# Mutating an antibody Fv against a gammaproteobacterial DNA-binding protein

The target is a DNA-binding protein from Gammaproteobacteria: MSHTINDPAAILASALAHHRDGLDPELIELPESAVFPHLIPAQPSTARKSRVTGTLLGKPTPPFVKRGRSVRYRLKDVLDWLADGDAYGNTAEACLAGGAHGDA

The starting Fv, with heavy (HC) and light (LC) chains each numbered sequentially: VH: QVQLVQSGAEVKKPGASVKVSCKASGYTRRINITNWMRQAPGQGLEWMGWIANVNIPPTYADKFQGRVTFTLDTSISTAYMELSRLRSDDTAVYYCARNTGRGKYNYGRLDIWGQGTLVTVSS VL: DVVMTQSPLSLPVTLGQPASISCRSSQSYVLSNGNTYLHWYLQKPGQSPQLLIYLVSNRASGVPDRFSGSGSGTDFTLKISRVEAEDVGVYYCMQGRNGIDTFGQGTKLEIK

A model of the two together, with the target as the first chain:
């Protein structure tokens, strides 16, 4: 037990298990290393550049959260960024509130 | 309209392996989690584990660890469950299930199930 | 190691009468947002299971309001206020904990 933990894939697996168990994805924060390349197929160096340029893989970069000097990504924001598929991470209401306000 | 369509019934001998497929249609979400269950004749539901379409290993129930393998072919939206070293008590209907992600942040519920695949293990 | 225990295992009911099914978990599990990953499924004869109730008390889409769920800690209950012929089948509770799901043994509801 005392020698486990800091594996990014294990961190992501635990986060997905908690989300699957019913924890809201906005309450789940992931370090950069758990998101890249495991969830978003880009290297951490690309993620860092995207935070400067505002663009990641041809799209606006997902929002990030600063906790002191560390950078964290909310699972909700990563799921929203992953295009089309994140419709299931967002309720129909969330889509109406966040992305479709001008259309609604 | 998400649908999960499973492969057809199979008859196997003890010691063989079986691979059941579960094809999703009408499903466009990029991250999905497929659960596998089974149900022996006249018995209750038994959870076998889950696999997500991301770079993490599957989770297997302890009972099946070492005999079951979950895989994905994302190009055809299909999940697979392979059970090896079959025994007669592996005779069961095997189900895949997912959540649709409908409603507010509810990924942990299984609201879409496949039709089931009967696997019969007999000599 | 969660053990889910259902009671009763067999439940004959007269049409129009209420029914109650108990589910007890060997371990309490409450997420930081207050949710408990406790669901109820119905398997009608010859069919795949279908979700009835999720997160203790929320009815799934299309489930009639005669079905209700309640409970907390280790004790949970599914109630049917007035049983109809279409309610026949096996009811399962299920608890997820740390990414591991455990089903109860099932309760077979029959019309007598």
């Amino acid at each position: 037990m005392s020698h486990t933990i800091n594996d990014p894939a294990a961190i992501l697996a635990s986060a997905l298990a908690h989300h699957r168990d019913g924890l809201d994805p906005e309450l789940i924060e992931l370090p950069e290393s758990a998101v890249f390349p495991h969830l978003i197929p880009a290297q951490p160096s690309t993620a860092r550049k995207s935070r400067v340029t505002g663009t990641l893989l041809g799209k606006p970069t997902p929002p990030f959260v600063k906790r002191g000097r560390s950078v964290r990504y909310r699972l909700k924001d990563v799921l929203d960024w992953l295009a089309d598929g994140d419709a299931y991470g967002n309720t129909a209401e969330a889509c109406l509130a966040g992305g479709a306000h001008g259309d609604a | 309209q998400v649908q999960l369509v499973q492969s057809g019934a199979e008859v196997k001998k003890p010691g063989a392996s079986v691979k059941v497929s579960c094809k999703a249609s009408g499903y466009t979400r990029r991250i999905n989690i497929t659960n596998w269950m089974r149900q022996a004749p006249g018995q209750g539901l038994e959870w076998m584990g889950w696999i997500a379409n991301v770079n993490i290993p599957p989770t297997y129930a302890d009972k099946f660890q070492g005999r079951v393998t979950f895989t994905l072919d994302t190009s055809i939206s299909t999940a697979y469950m392979e059970l090896s070293r079959l025994r007669s008590d592996d005779t069961a209907v095997y189900y895949c299930a997912r959540n649709t992600g409908r409603g507010k942040y509810n990924y942990g519920r299984l609201d879409i199930w496949g039709q089931g695949t009967l696997v019969t293990v007999s000599s | 190691d969660v053990v889910m225990t259902q009671s009763p295992l067999s439940l004959p009911v007269t049409l129009g009468q209420p029914a109650s099914i108990s589910c007890r978990s060997s371990q309490s599990y409450v997420l930081s947002n207050g949710n408990t990953y406790l669901h109820w499924y119905l398997q009608k004869p010859g069919q795949s299971p279908q979700l009835l109730i999720y997160l203790v008390s929320n009815r799934a889409s299309g489930v009639p309001d005669r079905f209700s769920g309640s409970g907390s800690g280790t004790d949970f209950t599914l109630k049917i206020s007035r049983v109809e012929a279409e309610d026949v089948g096996v009811y399962y509770c299920m608890q997820g904990r740390n990414g591991i799901d455990t089903f109860g043994q099932g309760t077979k509801l029959e019309i007598k």

All structures and outcomes described here come from computational predictions of the interface, not from measurement.

## Step 1. HC Y107D

HC Tyr107, in CDR-H3, only grazes target His19 and Arg20. Following Y107D, the Fv is predicted to bind less tightly than the starting design, which remains the template, the best design so far. The variant cannot be placed reliably, so its contacts offer no explanation.

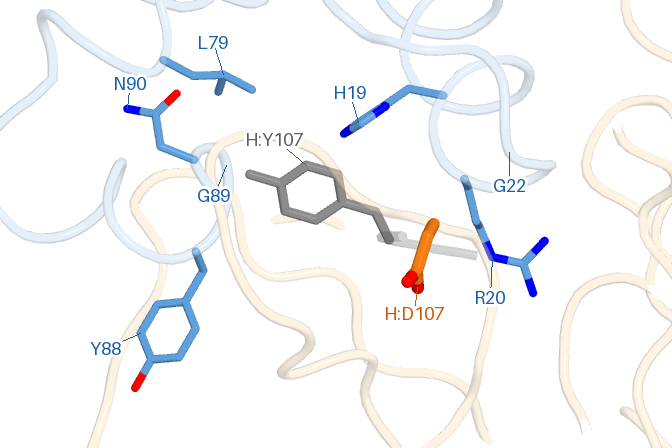
HC Y107D near target His19, Arg20 and Gly22, with the old side chain gray, the new one orange and target residues blue. Dashes in these pictures mark polar contacts in a single prediction; the discussion ignores those that don't recur across predictions.

## Step 2. HC R29F

HC Arg29, in CDR-H1, makes marginal contact with target Asp86. Computed binding by the R29F variant resembles that of the template, which is retained. The phenylalanine rests against target Ala87, apparently exchanging one minor contact for another.

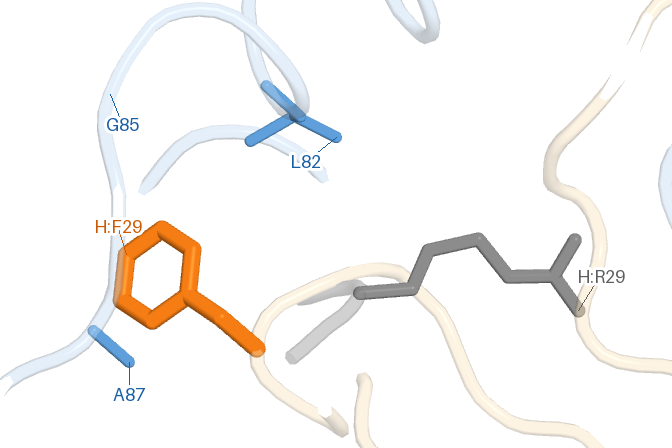
HC R29F beside target Leu82, Gly85 and Ala87.

## Step 3. HC I56T and LC G99D

HC Ile56, in CDR-H2, lies against Ala9, Leu12 and Ala13 of a target helix, while the backbone of LC Gly99, in CDR-L3, hydrogen-bonds to target Asp21. Together, I56T and G99D push predicted binding downward and are discarded. No dependable pose emerges. Threonine may be too polar for the helical patch, or aspartate may repel Asp21, but the effects cannot be separated.

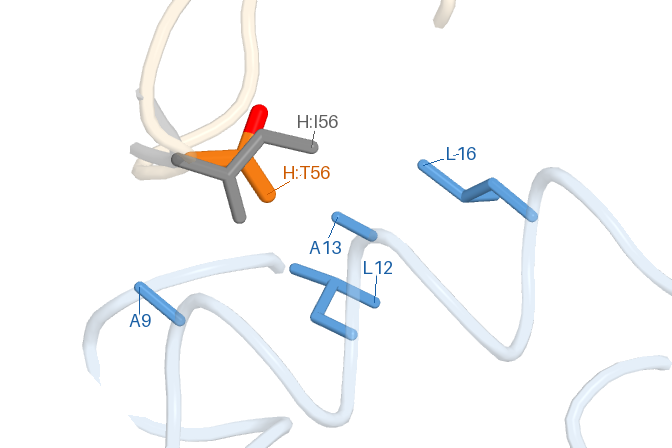
HC I56T with target Ala9, Leu12, Ala13 and Leu16.

## Step 4. LC Y37W

LC Tyr37, in CDR-L1, packs against target Arg20 and Asp21. Against the template, W at this position is predicted to make a poorer binder, and tyrosine stays. The variant's binding geometry is uncertain, although the larger indole ring plausibly crowds this part of the interface.

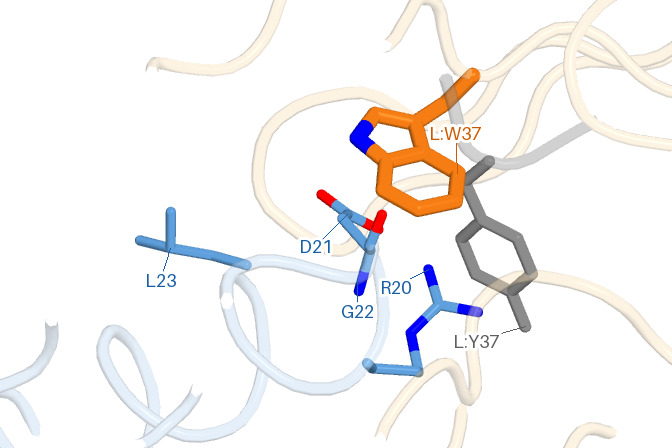
LC Y37W alongside target Arg20, Asp21, Gly22 and Leu23.

## Step 5. HC G101L

HC Gly101, in CDR-H3, has no persistent contact with the target. Modelled in the complex, variant G101L shows essentially no change in affinity and is not adopted. The leucine reaches target Leu16 and His19, and HC Asn99 now meets target Arg20. The cost of fitting leucine into the loop may offset this added packing.

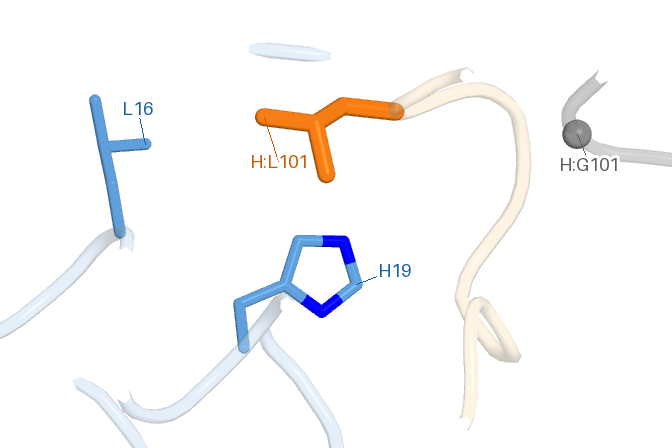
HC G101L next to target Leu16 and His19.

## Step 6. LC N33Y and LC D101L

LC Asn33, in CDR-L1, hydrogen-bonds to target Asp24 and the Gly22 backbone, and touches Leu23. LC Asp101, in CDR-L3, forms a salt bridge with target Arg20, close to the like charge of Asp21. With N33Y and D101L, the Fv is expected to bind less tightly, so the template stands. The pose is unresolved. Both mutations remove well-matched polar groups, and either could account for the decline.

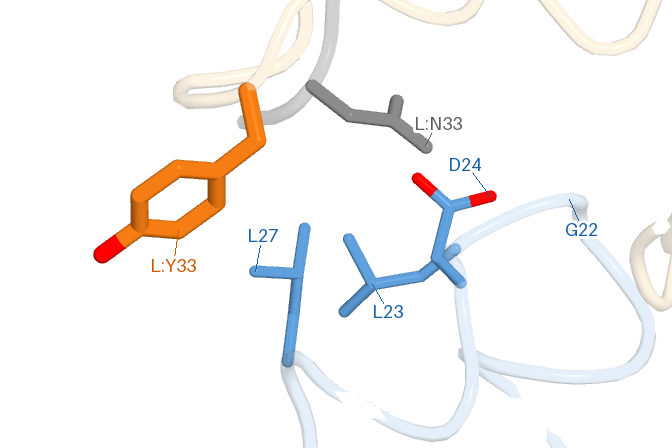
LC N33Y near target Gly22, Leu23, Asp24 and Leu27.

## Step 7. HC V54T and HC I56V

In CDR-H2, HC Val54 contacts target Leu39, and HC Ile56 covers target Ala9, Leu12 and Ala13. Predicted binding by the V54T/I56V variant trails that of the template, and both mutations are dropped. No trustworthy complex is obtained. Adding a hydroxyl at one position and trimming a methyl group at the other may weaken hydrophobic packing.

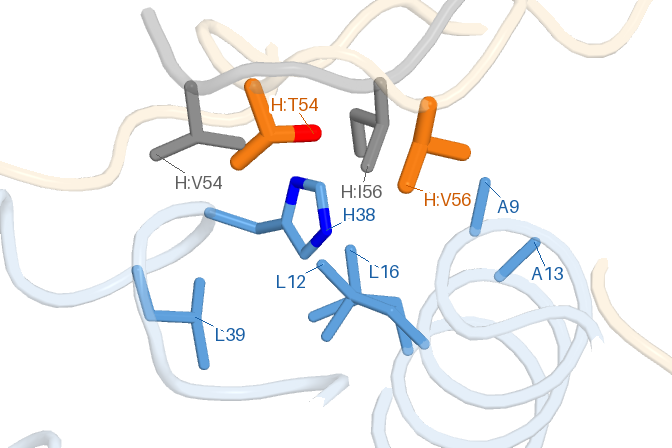
HC V54T and I56V with target Ala9, Leu12, Ala13 and Leu39.

## Step 8. LC Y37S

Serine replaces LC Tyr37, whose ring lies against target Arg20 and Asp21. Y37S pushes predicted binding sharply upward, and this variant becomes the template. Ser37 still touches Asp21 and now hydrogen-bonds to its backbone. Taken with the tryptophan result, this suggests that a small residue lets CDR-L1 approach the target main chain more closely.

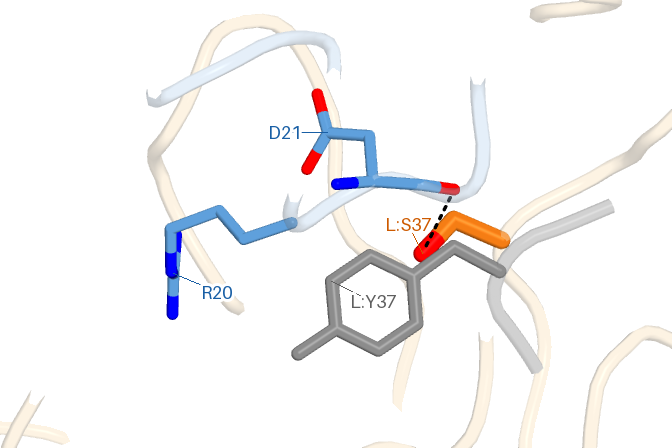
LC Y37S beside target Arg20 and Asp21.

## Step 9. LC D101N

LC Asp101 pairs with target Arg20 but also sits near the negative charge of Asp21. D101N is predicted to leave the Fv a far poorer binder than the template, and is rejected. Asparagine scarcely reaches Arg20, the pose shifts, and LC Ser37 and Gly99 lose their hydrogen bonds to Asp21. Because the mutation removes charge with little change in shape, the salt bridge appears to anchor this region, outweighing any repulsion.

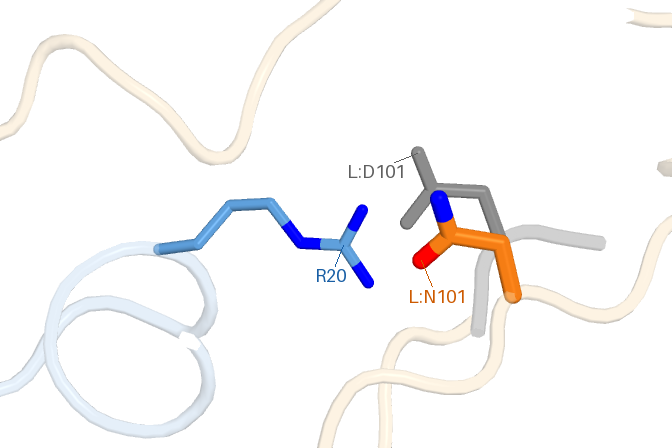
LC D101N with target Arg20.

## Step 10. HC R30T and LC D101L

HC Arg30, in CDR-H1, leans on target Leu82, and LC Asp101 supplies the salt bridge to Arg20. Variant R30T/D101L shows a computed loss in affinity and is set aside. Threonine keeps the Leu82 contact and HC Ile31 gains one with target Leu39, but the new leucine offers Arg20 only packing. HC Ile33 and Trp50 part from Arg20, and LC Tyr29 loses its hydrogen bond to target Asp21. The missing charge is a plausible cause, given step 9, although R30T may contribute.

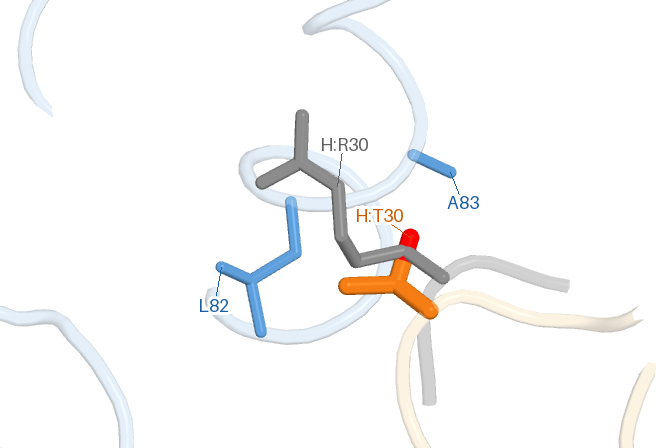
HC R30T next to target Leu82 and Ala83.

## Step 11. HC T28F

HC Thr28, in CDR-H1, rests against target Tyr88. Following T28F, the Fv is expected to bind about as tightly as the template, which is kept. Phenylalanine finds no lasting partner, suggesting that the original contact contributes little.

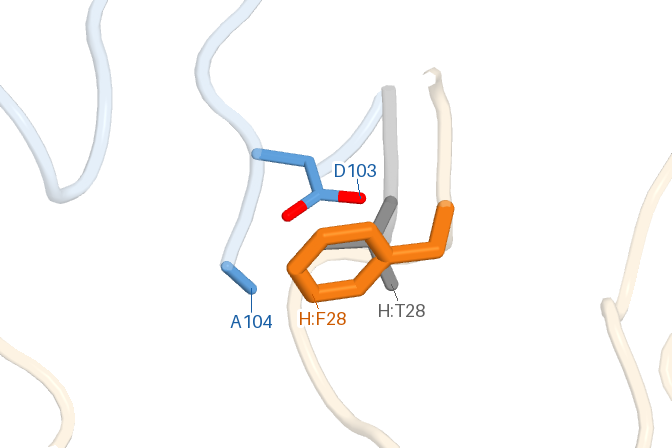
HC T28F with target Asp103 and Ala104.

## Step 12. HC N55G and LC S37G

HC Asn55, in CDR-H2, touches and hydrogen-bonds to target His38, while LC Ser37 contacts target Asp21 and bonds to its backbone. Modelled binding by the N55G/S37G variant surpasses that of the template, and both mutations are carried forward.

HC Gly55 makes no stable contact, whereas LC Gly37 forms a main-chain hydrogen bond with the Asp21 backbone. The LC Arg97 backbone also bonds to Asp21, and the close approach of like charges between Asp21 and LC Asp101 disappears. HC Val54 gains target Leu12, and HC Ile31 trades target Leu79 for Leu39. Glycine at LC 37 may let Asp21 settle further into the light chain, consistent with the size trend there, but neither mutation can be credited alone.

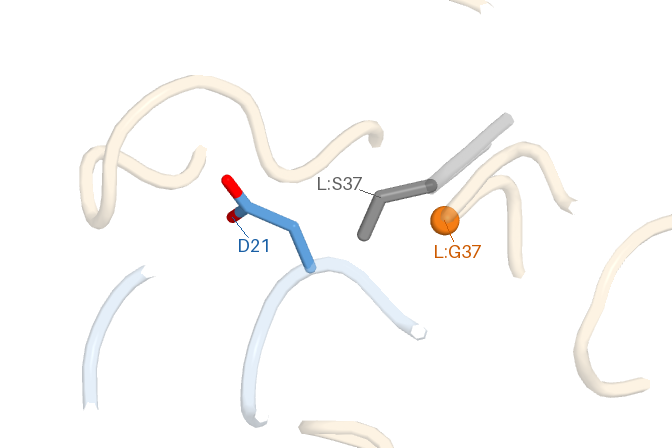
LC S37G beside target Asp21.

## Step 13. LC G99A and LC I100G

In CDR-L3, the LC Gly99 backbone now hydrogen-bonds to target Arg20 and Asp21, while LC Ile100 only brushes Arg20. Jointly, G99A and I100G push computed binding downward and are not kept. Ala99 makes only glancing contact with target Ala17, Arg20 and Asp21, Gly100 remains marginal, and HC Trp50 loses Ala17. The added methyl group may disturb the backbone bonds, or the new glycine may loosen the loop.

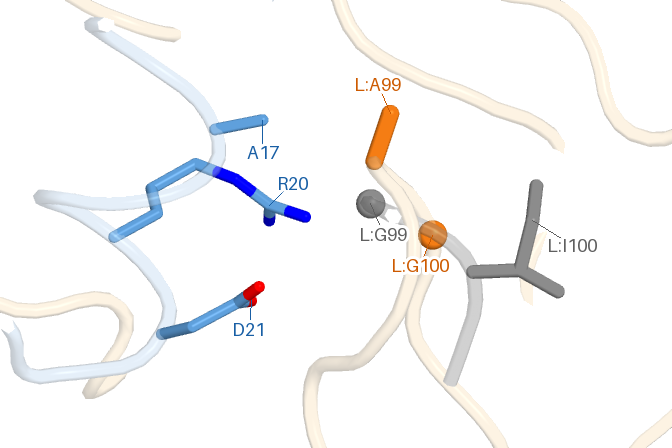
LC G99A and I100G near target Ala17, Arg20 and Asp21.

## Step 14. LC G96A and LC G99L

LC Gly96 lightly touches target Asp21, on the same loop that bonds to Arg20 and Asp21 through LC Gly99. Against the template, G96A with G99L is predicted to give a much poorer binder, and both glycines stay. No reliable arrangement is found. The loop may need glycine's compactness or backbone freedom, though neither position is tested alone.

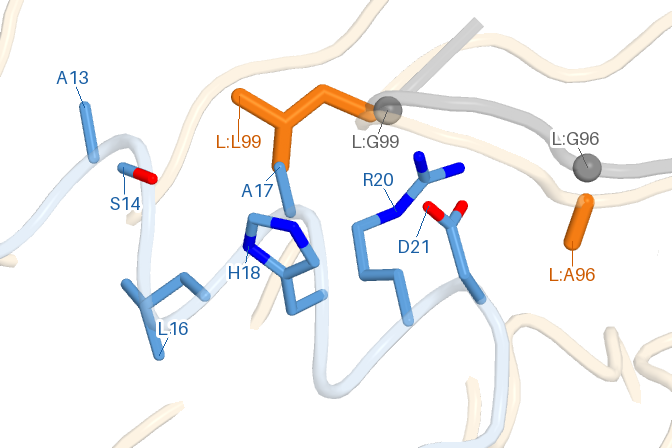
LC G96A and G99L with target Ala17, His18, Arg20 and Asp21.

## Step 15. HC G101L and LC T36S

HC Gly101 still lacks a consistent target partner, and LC Thr36, in CDR-L1, skims target Asp21. Variant G101L/T36S shows a predicted loss in affinity, leaving the template unchanged. Leucine again meets target Leu16 and serine stays at the fringe of Asp21, but the pose moves. HC Ile31, Trp50 and Val54 lose target Leu39, Ala17 and Leu12, respectively. Since G101L alone is neutral in step 5, the decline could reflect T36S, the combination or the altered template.

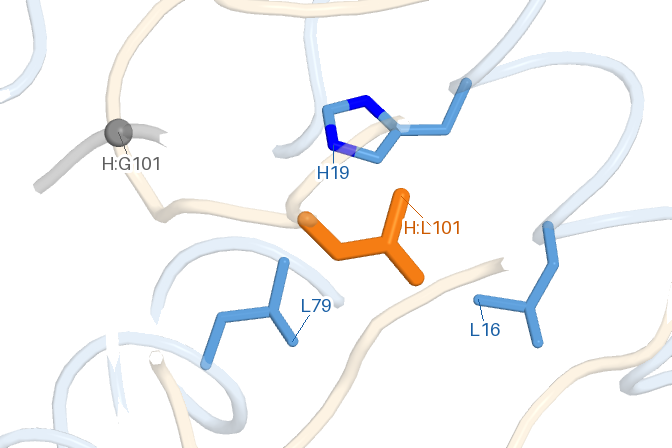
HC G101L near target Leu16, His19 and Leu79.

## The resulting design and the target's preferences

The best design is that of step 12, which differs from the start by HC N55G and LC Y37G. It is predicted to bind far better than the starting Fv, with moderate confidence in the modelled interface.

Its sequence is: VH: QVQLVQSGAEVKKPGASVKVSCKASGYTRRINITNWMRQAPGQGLEWMGWIANVGIPPTYADKFQGRVTFTLDTSISTAYMELSRLRSDDTAVYYCARNTGRGKYNYGRLDIWGQGTLVTVSS VL: DVVMTQSPLSLPVTLGQPASISCRSSQSYVLSNGNTGLHWYLQKPGQSPQLLIYLVSNRASGVPDRFSGSGSGTDFTLKISRVEAEDVGVYYCMQGRNGIDTFGQGTKLEIK

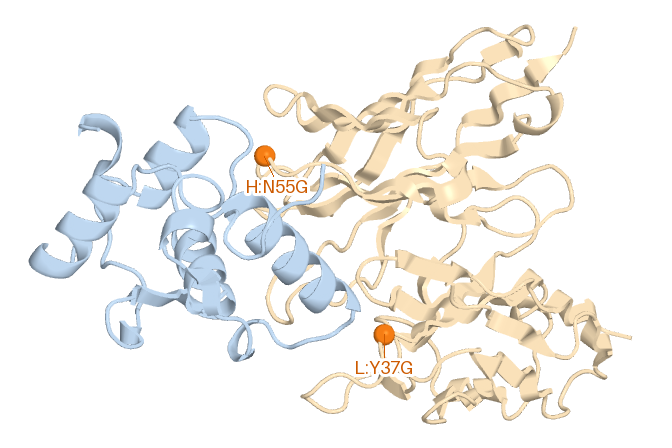
The final complex, with the target pale blue, the binder pale orange and the mutations HC N55G and LC Y37G as orange spheres.

The predictions favor a binder organized around target Arg20 and Asp21. Arg20 calls for a negative charge at LC 101, supported by packing from HC Ile33 and Trp50 and hydrogen bonds from HC Asn35 and Gly108. Asp21 is held by LC Tyr29 and the backbones of LC 37 and 97–99, an arrangement that suits glycine or serine at LC 37 and probably glycine at LC 99. Nearby, the amides of LC Asn33 and Asn35 bond to the target loop at Gly22.

Hydrophobic residues at HC 31, 54 and 56 match the target surface formed by Ala9, Leu12, Ala13, Leu39 and Leu82, while HC Tyr105 packs around target Leu79 and bonds to Asp80. Extra hydrophobic bulk at HC 28, 29 or 101 brings no predicted benefit. The models argue against aromatic residues at LC 37, neutralizing LC Asp101 and aspartate at HC 107. On the weaker evidence of paired mutations, they also disfavor side chains at LC 99 and smaller or more polar residues at the hydrophobic positions of CDR-H2.